The target is a Phage_TAC_7 domain-containing protein from Laribacter, or possibly one domain of it. Its binding site is mostly helical, with a few loop residues contributing.

Target sequence: MNEIVITLKKPVQLNGITVNQLRMREPTLGDQLDVNQLAKNNEEREIMMLSRLCDCAHTDLRALTLRDYAALQDAFFRLAADEPAGKNLVDSGAAAGS

Starting minibinder, 79 residues: SYEDIREKIEESRRLITENVGGMTEIEAHNFASALSSIIFEVLAEVPRGDPTYKRFHDQLKSLWNMLLARMDEIEAANQ

Modelled complex:
């Protein structure tokens, strides 16, 4: 289970509860497809994805400072980067010759 | 296409590198949104098993780190 905990510098209300931490889960293909289908532009797509992964309303994320919002974006970049464990059993450079 | 993604990354790299020293918080946020848009394109168009995925992601992460460092500088200066 891949999750990242983001500690907020300024607590916010999420779902009516004041919190100082968010927990972001790993995005799935289904999350990506749903958000791509629903969002009308790139900015809406991003906030919809982040709110889904943190299990909160996207309107709640509007209360974040720009710096705390950037921390969520950073967590998303980290979660999107994961390579499958144990899949490079052979040096891939040798196979491609490039 | 991969060429479209590569061009967007290179354009972002040029703009961020040229402007980061004097970048405002709002400008940094706008660049961050542009990078986020590109990572969504990478996720949609580049298979995870393709070595190009890691290359594009690493390039975007490097630019992202520059923006975060700038945001930290701005926050420190405002205290």
């Amino acid at each position: 289970m891949n999750e990242i905990v983001i500690t907020l510098k300024k607590p916010v209300q999420l779902n009516g509860i004041t919190v100082n931490q968010l927990r972001m889960r790993e995005p799935t293909l289904g999350d990506q497809l749903d958000v791509n289908q629903l969002a009308k532009n790139n900015e809406e797509r991003e906030i919809m994805m982040l709110s889904r992964l943190c299990d909160c309303a996207h309107t709640d994320l509007r209360a974040l400072t720009l710096r705390d919002y950037a921390a969520l974006q950073d967590a998303f970049f980290r979660l999107a980067a994961d390579e499958p464990a144990g899949k490079n059993l052979v040096d891939s450079g040798a196979a491609a010759g490039s | 296409s991969y060429e479209d993604i590569r061009e967007k990354i290179e354009e972002s790299r040029r703009l961020i590198t040229e402007n980061v020293g004097g970048m405002t918080e709002i400008e940094a946020h706008n660049f961050a949104s542009a990078l986020s848009s590109i990572i969504f394109e990478v996720l949609a168009e580049v298979p995870r098993g393709d070595p190009t995925y890691k290359r594009f992601h690493d390039q975007l992460k490097s630019l992202w780190n520059m923006l975060l460092a700038r945001m930290d500088e701005i926050e420190a200066a405002n205290q």

The binder meets the site mainly through its second and third helices. From helix 2, Phe40 rests against target Arg45, Glu46, Met49 and Phe76, while helix 3 runs along the target from Arg67 to Ala81. All structures and outcomes here come from computation, and none has been measured.

## Step 1: Ser36→Val

With Ser36→Val in helix 2, predicted affinity rises sharply. The serine hydrogen-bonds to target Glu46. Valine gives up that bond but stays against Glu46 and also reaches target Gln73 and Phe77, while binder His57 gains a hydrogen bond to the backbone of target Ala81. Nonpolar contact beside the aromatic ring probably outweighs the lost bond. The mutation is carried forward.

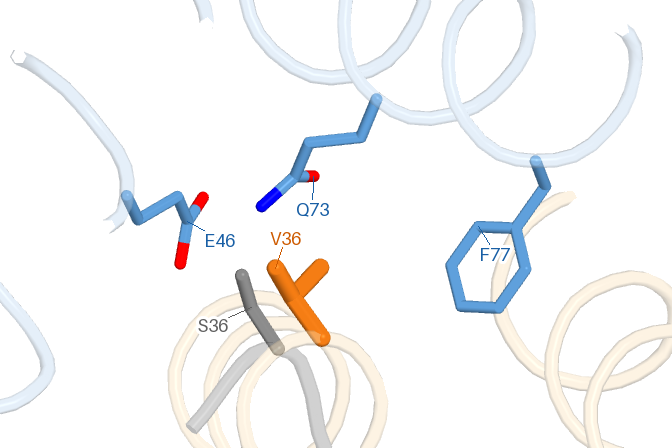
Ser36→Val, with the old side chain in gray, the new one in orange, and target Glu46, Gln73 and Phe77 in blue. Here and below, any dashes link polar atoms that lie close in one sampled model; the text goes by what most predictions agree on, which may be fewer bonds.

## Step 2: Leu68→Ser

Leu68→Ser in helix 3 is expected to hurt. Leucine lies against target Asp74, whereas serine, apparently too short, makes no lasting contact. Binder Val36 picks up target Phe76, but the bond from binder His57 to target Ala81 disappears. Leu68 stays.

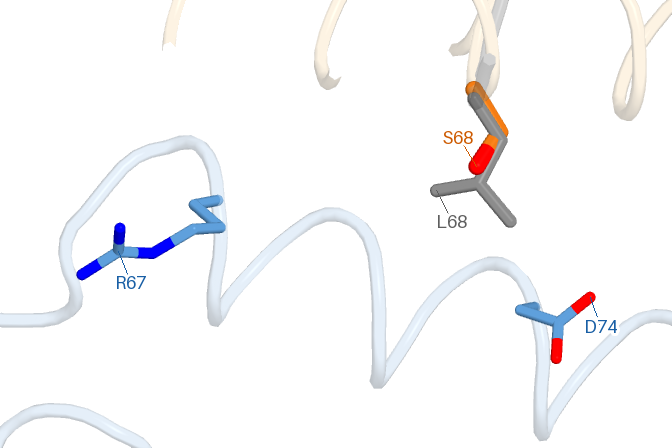
Leu68→Ser beside target Arg67 and Asp74.

## Step 3: Arg6→Ile

Arg6→Ile in helix 1 leaves predicted affinity about the same. Neither side chain steadily touches the target, which may explain why removing the charge matters little. The mutation is not kept.

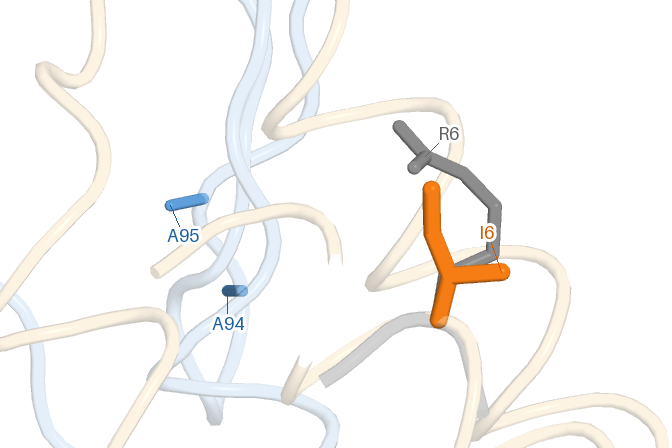
Arg6→Ile, shown with target Ala94 and Ala95.

## Step 4: Pro51→Glu

Pro51→Glu in helix 3 is computed to be neutral. The position has no stable target contact before or after. Nearby, binder Arg48 gains a hydrogen bond to the backbone of target Leu79 and a contact with Ala80, without evident benefit. Pro51 remains.

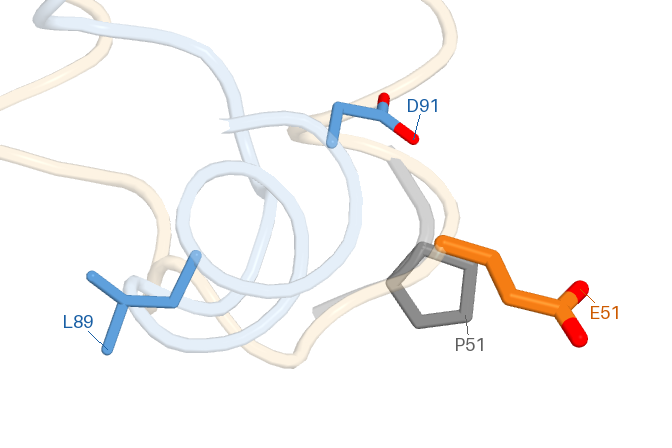
Pro51→Glu, shown with target Leu89 and Asp91.

## Step 5: Leu43→Met

With Leu43→Met in helix 2, the binder is predicted to bind more tightly. Leucine touches target Phe76, and methionine keeps that contact while extending to Pro27 in a target loop. Its longer, unbranched side chain plausibly suits this nonpolar patch better. The gain comes although binder Arg48 loses a salt bridge to target Glu26 and binder His57 loses its bond to target Ala81. Met43 joins Val36 in the best design so far.

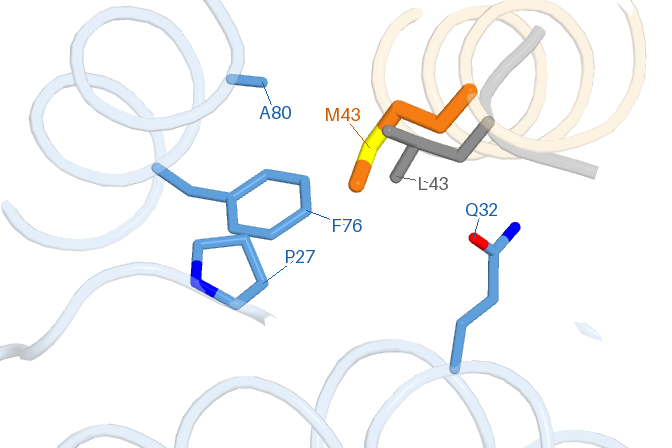
Leu43→Met among target Pro27, Gln32, Phe76 and Ala80.

## Step 6: Lys61→Arg

With Lys61→Arg in helix 3, predicted affinity holds steady. Both residues form a salt bridge with target Asp74. Arginine adds a hydrogen bond to that residue's backbone and trades contact with target Phe77 for Arg78. The closeness of two positive charges may cancel the gains, which include new contacts at binder Met43 and His57. Lys61 is retained.

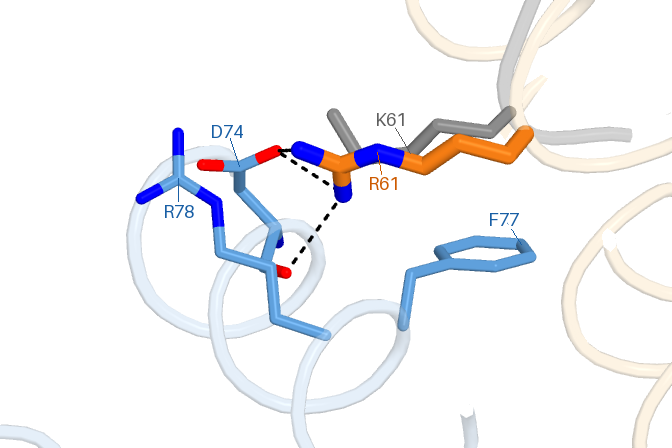
Lys61→Arg beside target Asp74, Phe77 and Arg78.

## Step 7: Ile39→Tyr

With Ile39→Tyr in helix 2, predicted affinity falls steeply. Tyrosine keeps isoleucine's contacts with target Phe76 and Phe77 and adds Ala80, but its neighbors are disturbed. Binder Met43 leaves target Pro27 and Phe76 for Gln32, and binder His57 loses its hydrogen bond to the backbone of target Phe77. The ring seems too bulky to fit without displacing the surrounding interface. Ile39 stays.

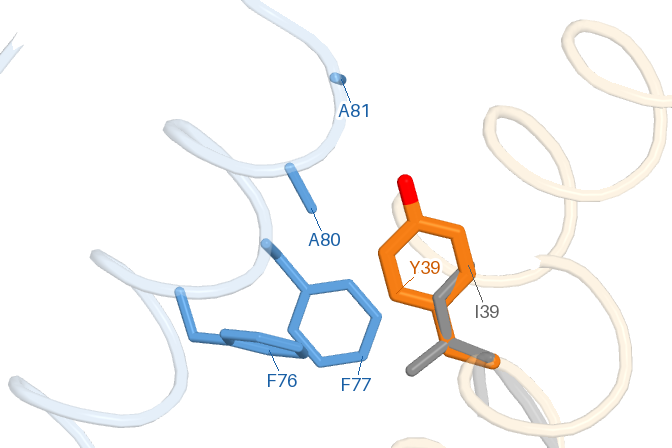
Ile39→Tyr, with the old binder laid onto the new pose, near target Phe76, Phe77, Ala80 and Ala81.

## Step 8: Trp64→Phe

Trp64→Phe in helix 3 is computed to be favorable. Phenylalanine covers the same target residues, Ala70, Gln73, Asp74 and Phe77, without tryptophan's hydrogen bond to Asp74. Binder Leu68 now reaches target Ala70, and binder Met71 reaches target Leu66, suggesting that a smaller ring lets the helix settle more snugly. Phe64 is carried forward with Val36 and Met43.

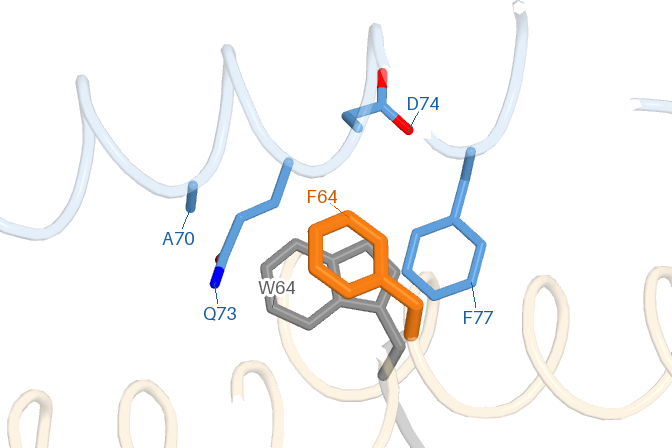
Trp64→Phe against target Ala70, Gln73, Asp74 and Phe77.

## Step 9: Arg48→Lys

Arg48→Lys, in the loop between helices 2 and 3, is expected to make little difference. Arginine hydrogen-bonds to the backbone of target Ala81, while lysine only brushes target Glu26 and the stretch from Leu79 to Asp82. That bond therefore appears to contribute little. The best design so far is unchanged.

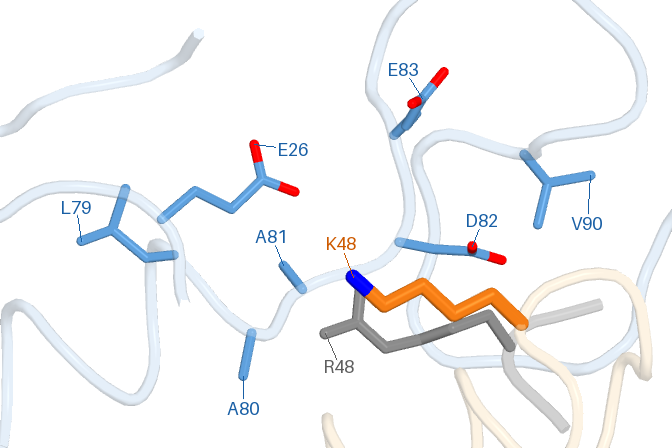
Arg48→Lys, shown with target Glu26, Leu79 through Glu83, and Val90.

## Step 10: Glu25→Val

Glu25→Val in helix 2 has no clear effect on predicted affinity. Either side chain rests on target Leu66, though in the variant binder Met71 loses its own contact with that leucine. A more hydrophobic partner brings no apparent advantage, and Glu25 remains.

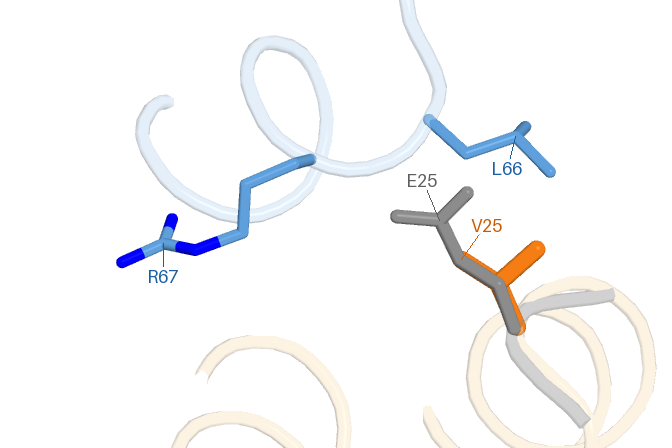
Glu25→Val near target Leu66 and Arg67.

## Step 11: Leu68→Glu

The helix 3 variant Leu68→Glu is predicted to bind about as tightly as the best design so far. Leucine touches target Ala70 and Asp74. Glutamate loses Ala70 and forms a salt bridge with target Arg67, but it also brings its negative charge against Asp74. Attraction and repulsion may roughly balance in a side chain that, unlike serine, still reaches the target. The mutation is not adopted.

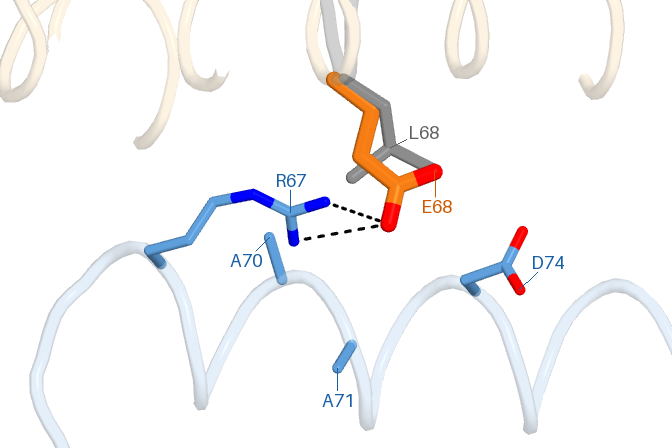
Leu68→Glu among target Arg67, Ala70, Ala71 and Asp74.

## Step 12: Pro47→Ser

Pro47→Ser, in the loop after helix 2, is computed to be neither favorable nor unfavorable. Neither residue keeps contact with the target, and the interface does not seem to depend on proline's rigidity here. Pro47 stays.

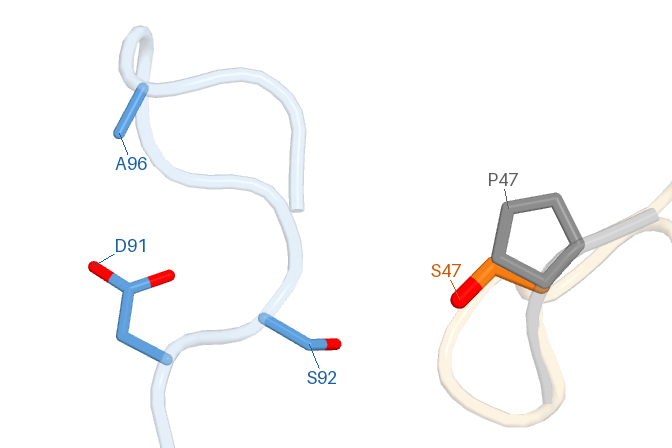
Pro47→Ser, shown with target Asp91, Ser92 and Ala96.

## Step 13: Leu68→Phe

With Leu68→Phe in helix 3, the binder is predicted to bind much more weakly. Leucine fits against target Ala70 and Asp74, but the variant cannot be placed reliably on the target, so its contacts offer no explanation. A rigid ring may be too large for a space that accepts leucine or glutamate. Leu68 is retained.

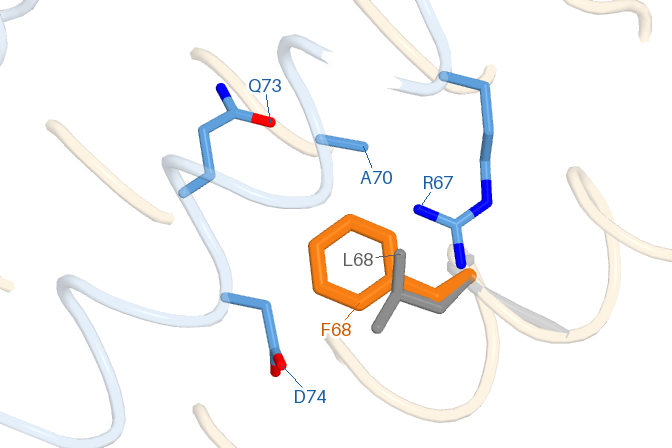
Leu68→Phe, with the variant laid onto the earlier design's pose, beside target Arg67, Ala70, Gln73 and Asp74.

## Step 14: Tyr53→Phe

Tyr53→Phe in helix 3 leaves predicted affinity essentially unchanged. Tyrosine hydrogen-bonds to the backbone of target Ala80 and lies against Asp82. Lacking the hydroxyl, phenylalanine merely grazes Ala80, so this backbone bond also looks dispensable. The design keeps Tyr53.

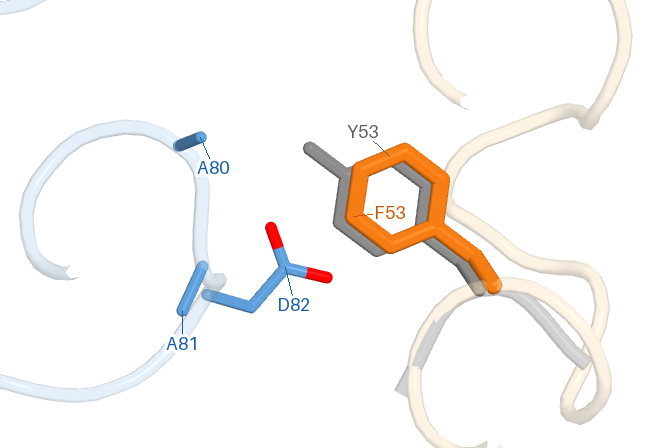
Tyr53→Phe near target Ala80, Ala81 and Asp82.

## Step 15: Phe64→His

Phe64→His in helix 3 is expected neither to help nor to hurt. Histidine keeps the contacts with target Gln73, Asp74 and Phe77, loses Ala70 and adds a hydrogen bond to Gln73. Binder Asp72 also gains a salt bridge with target Lys9. Since a polar ring does about as well as a nonpolar one, compact size may matter more here than polarity. Phe64 remains.

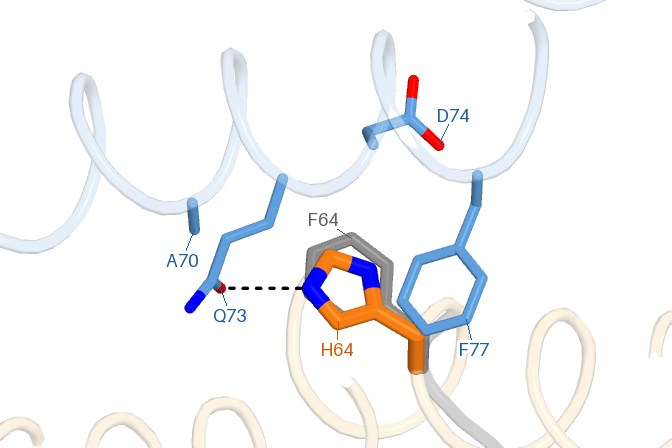
Phe64→His against target Ala70, Gln73, Asp74 and Phe77.

## Step 16: Glu45→Lys

Glu45→Lys in binder helix 2 leaves predicted affinity level. Both side chains lie away from the target, presumably too far for the charge reversal to matter. The mutation is not kept.

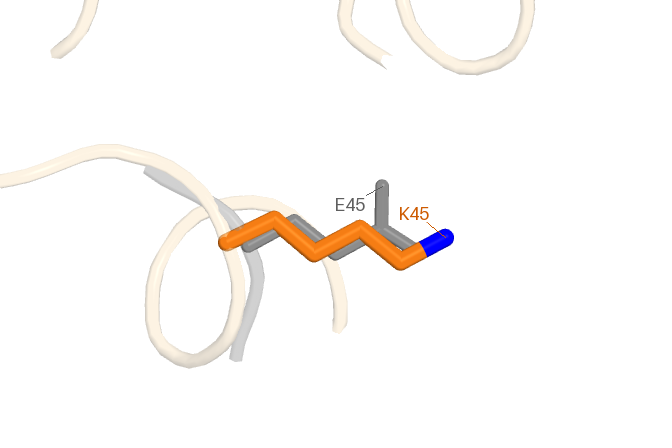
Glu45→Lys, with no target residue close enough to be drawn.

## Step 17: Arg48→Ala

The loop mutation Arg48→Ala is computed to be neutral. The hydrogen bond to the backbone of target Ala81 is lost, and alanine instead touches target Lys87 and Asn88. The backbone of binder Met43 bonds to Lys87, and binder Tyr53 meets target Glu83. These contacts may compensate, but together with the lysine variant the result suggests that little depends on this side chain. Arg48 stays.

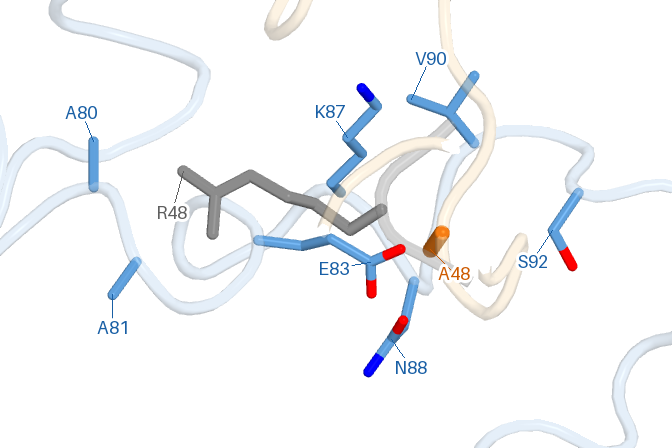
Arg48→Ala, shown with target Ala80, Ala81, Glu83, Lys87, Asn88, Val90 and Ser92.

## The best design and what the target favors

The best design overall carries Ser36→Val + Leu43→Met + Trp64→Phe. It is predicted to bind far more tightly than the starting design, and its interface is modelled with confidence.

Final sequence: SYEDIREKIEESRRLITENVGGMTEIEAHNFASALVSIIFEVMAEVPRGDPTYKRFHDQLKSLFNMLLARMDEIEAANQ

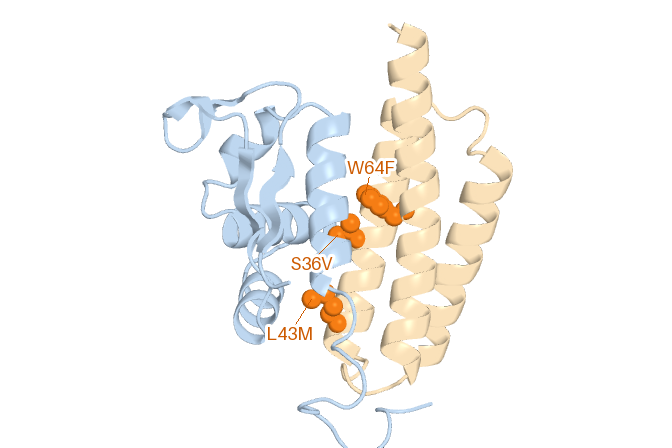
The whole final complex, with the target in pale blue, the binder in pale orange, and the side chains from Ser36→Val + Leu43→Met + Trp64→Phe as orange spheres.

The predictions favor closely fitted, mostly nonpolar side chains around target Phe76 and Phe77. On binder helix 2, that means a small hydrophobic residue at 36, isoleucine rather than a bulky ring at 39, and a flexible methionine at 43 that reaches target Pro27. On helix 3, they favor a compact ring at 64, either phenylalanine or histidine, and a medium-length side chain at 68, either leucine or glutamate.

Other binder residues complete the modelled interface, although no step tests them. Phe40 sits against target Met49 and Phe76, His29 rests on target Leu66 and Tyr69, and Ser37 and His57 supply hydrogen bonds. Binder Asp72 and Glu75 pair with target Arg67 and Lys9, respectively.

Either lysine or arginine serves at binder position 61, opposite target Asp74, and the mutations tried at 6, 25, 45, 47, 48, 51 and 53 make little predicted difference. Overall, the predictions favor a good fit over an extra hydrogen bond, and they argue against large rings at 39 and 68, tryptophan at 64, and serine at 36 or 68.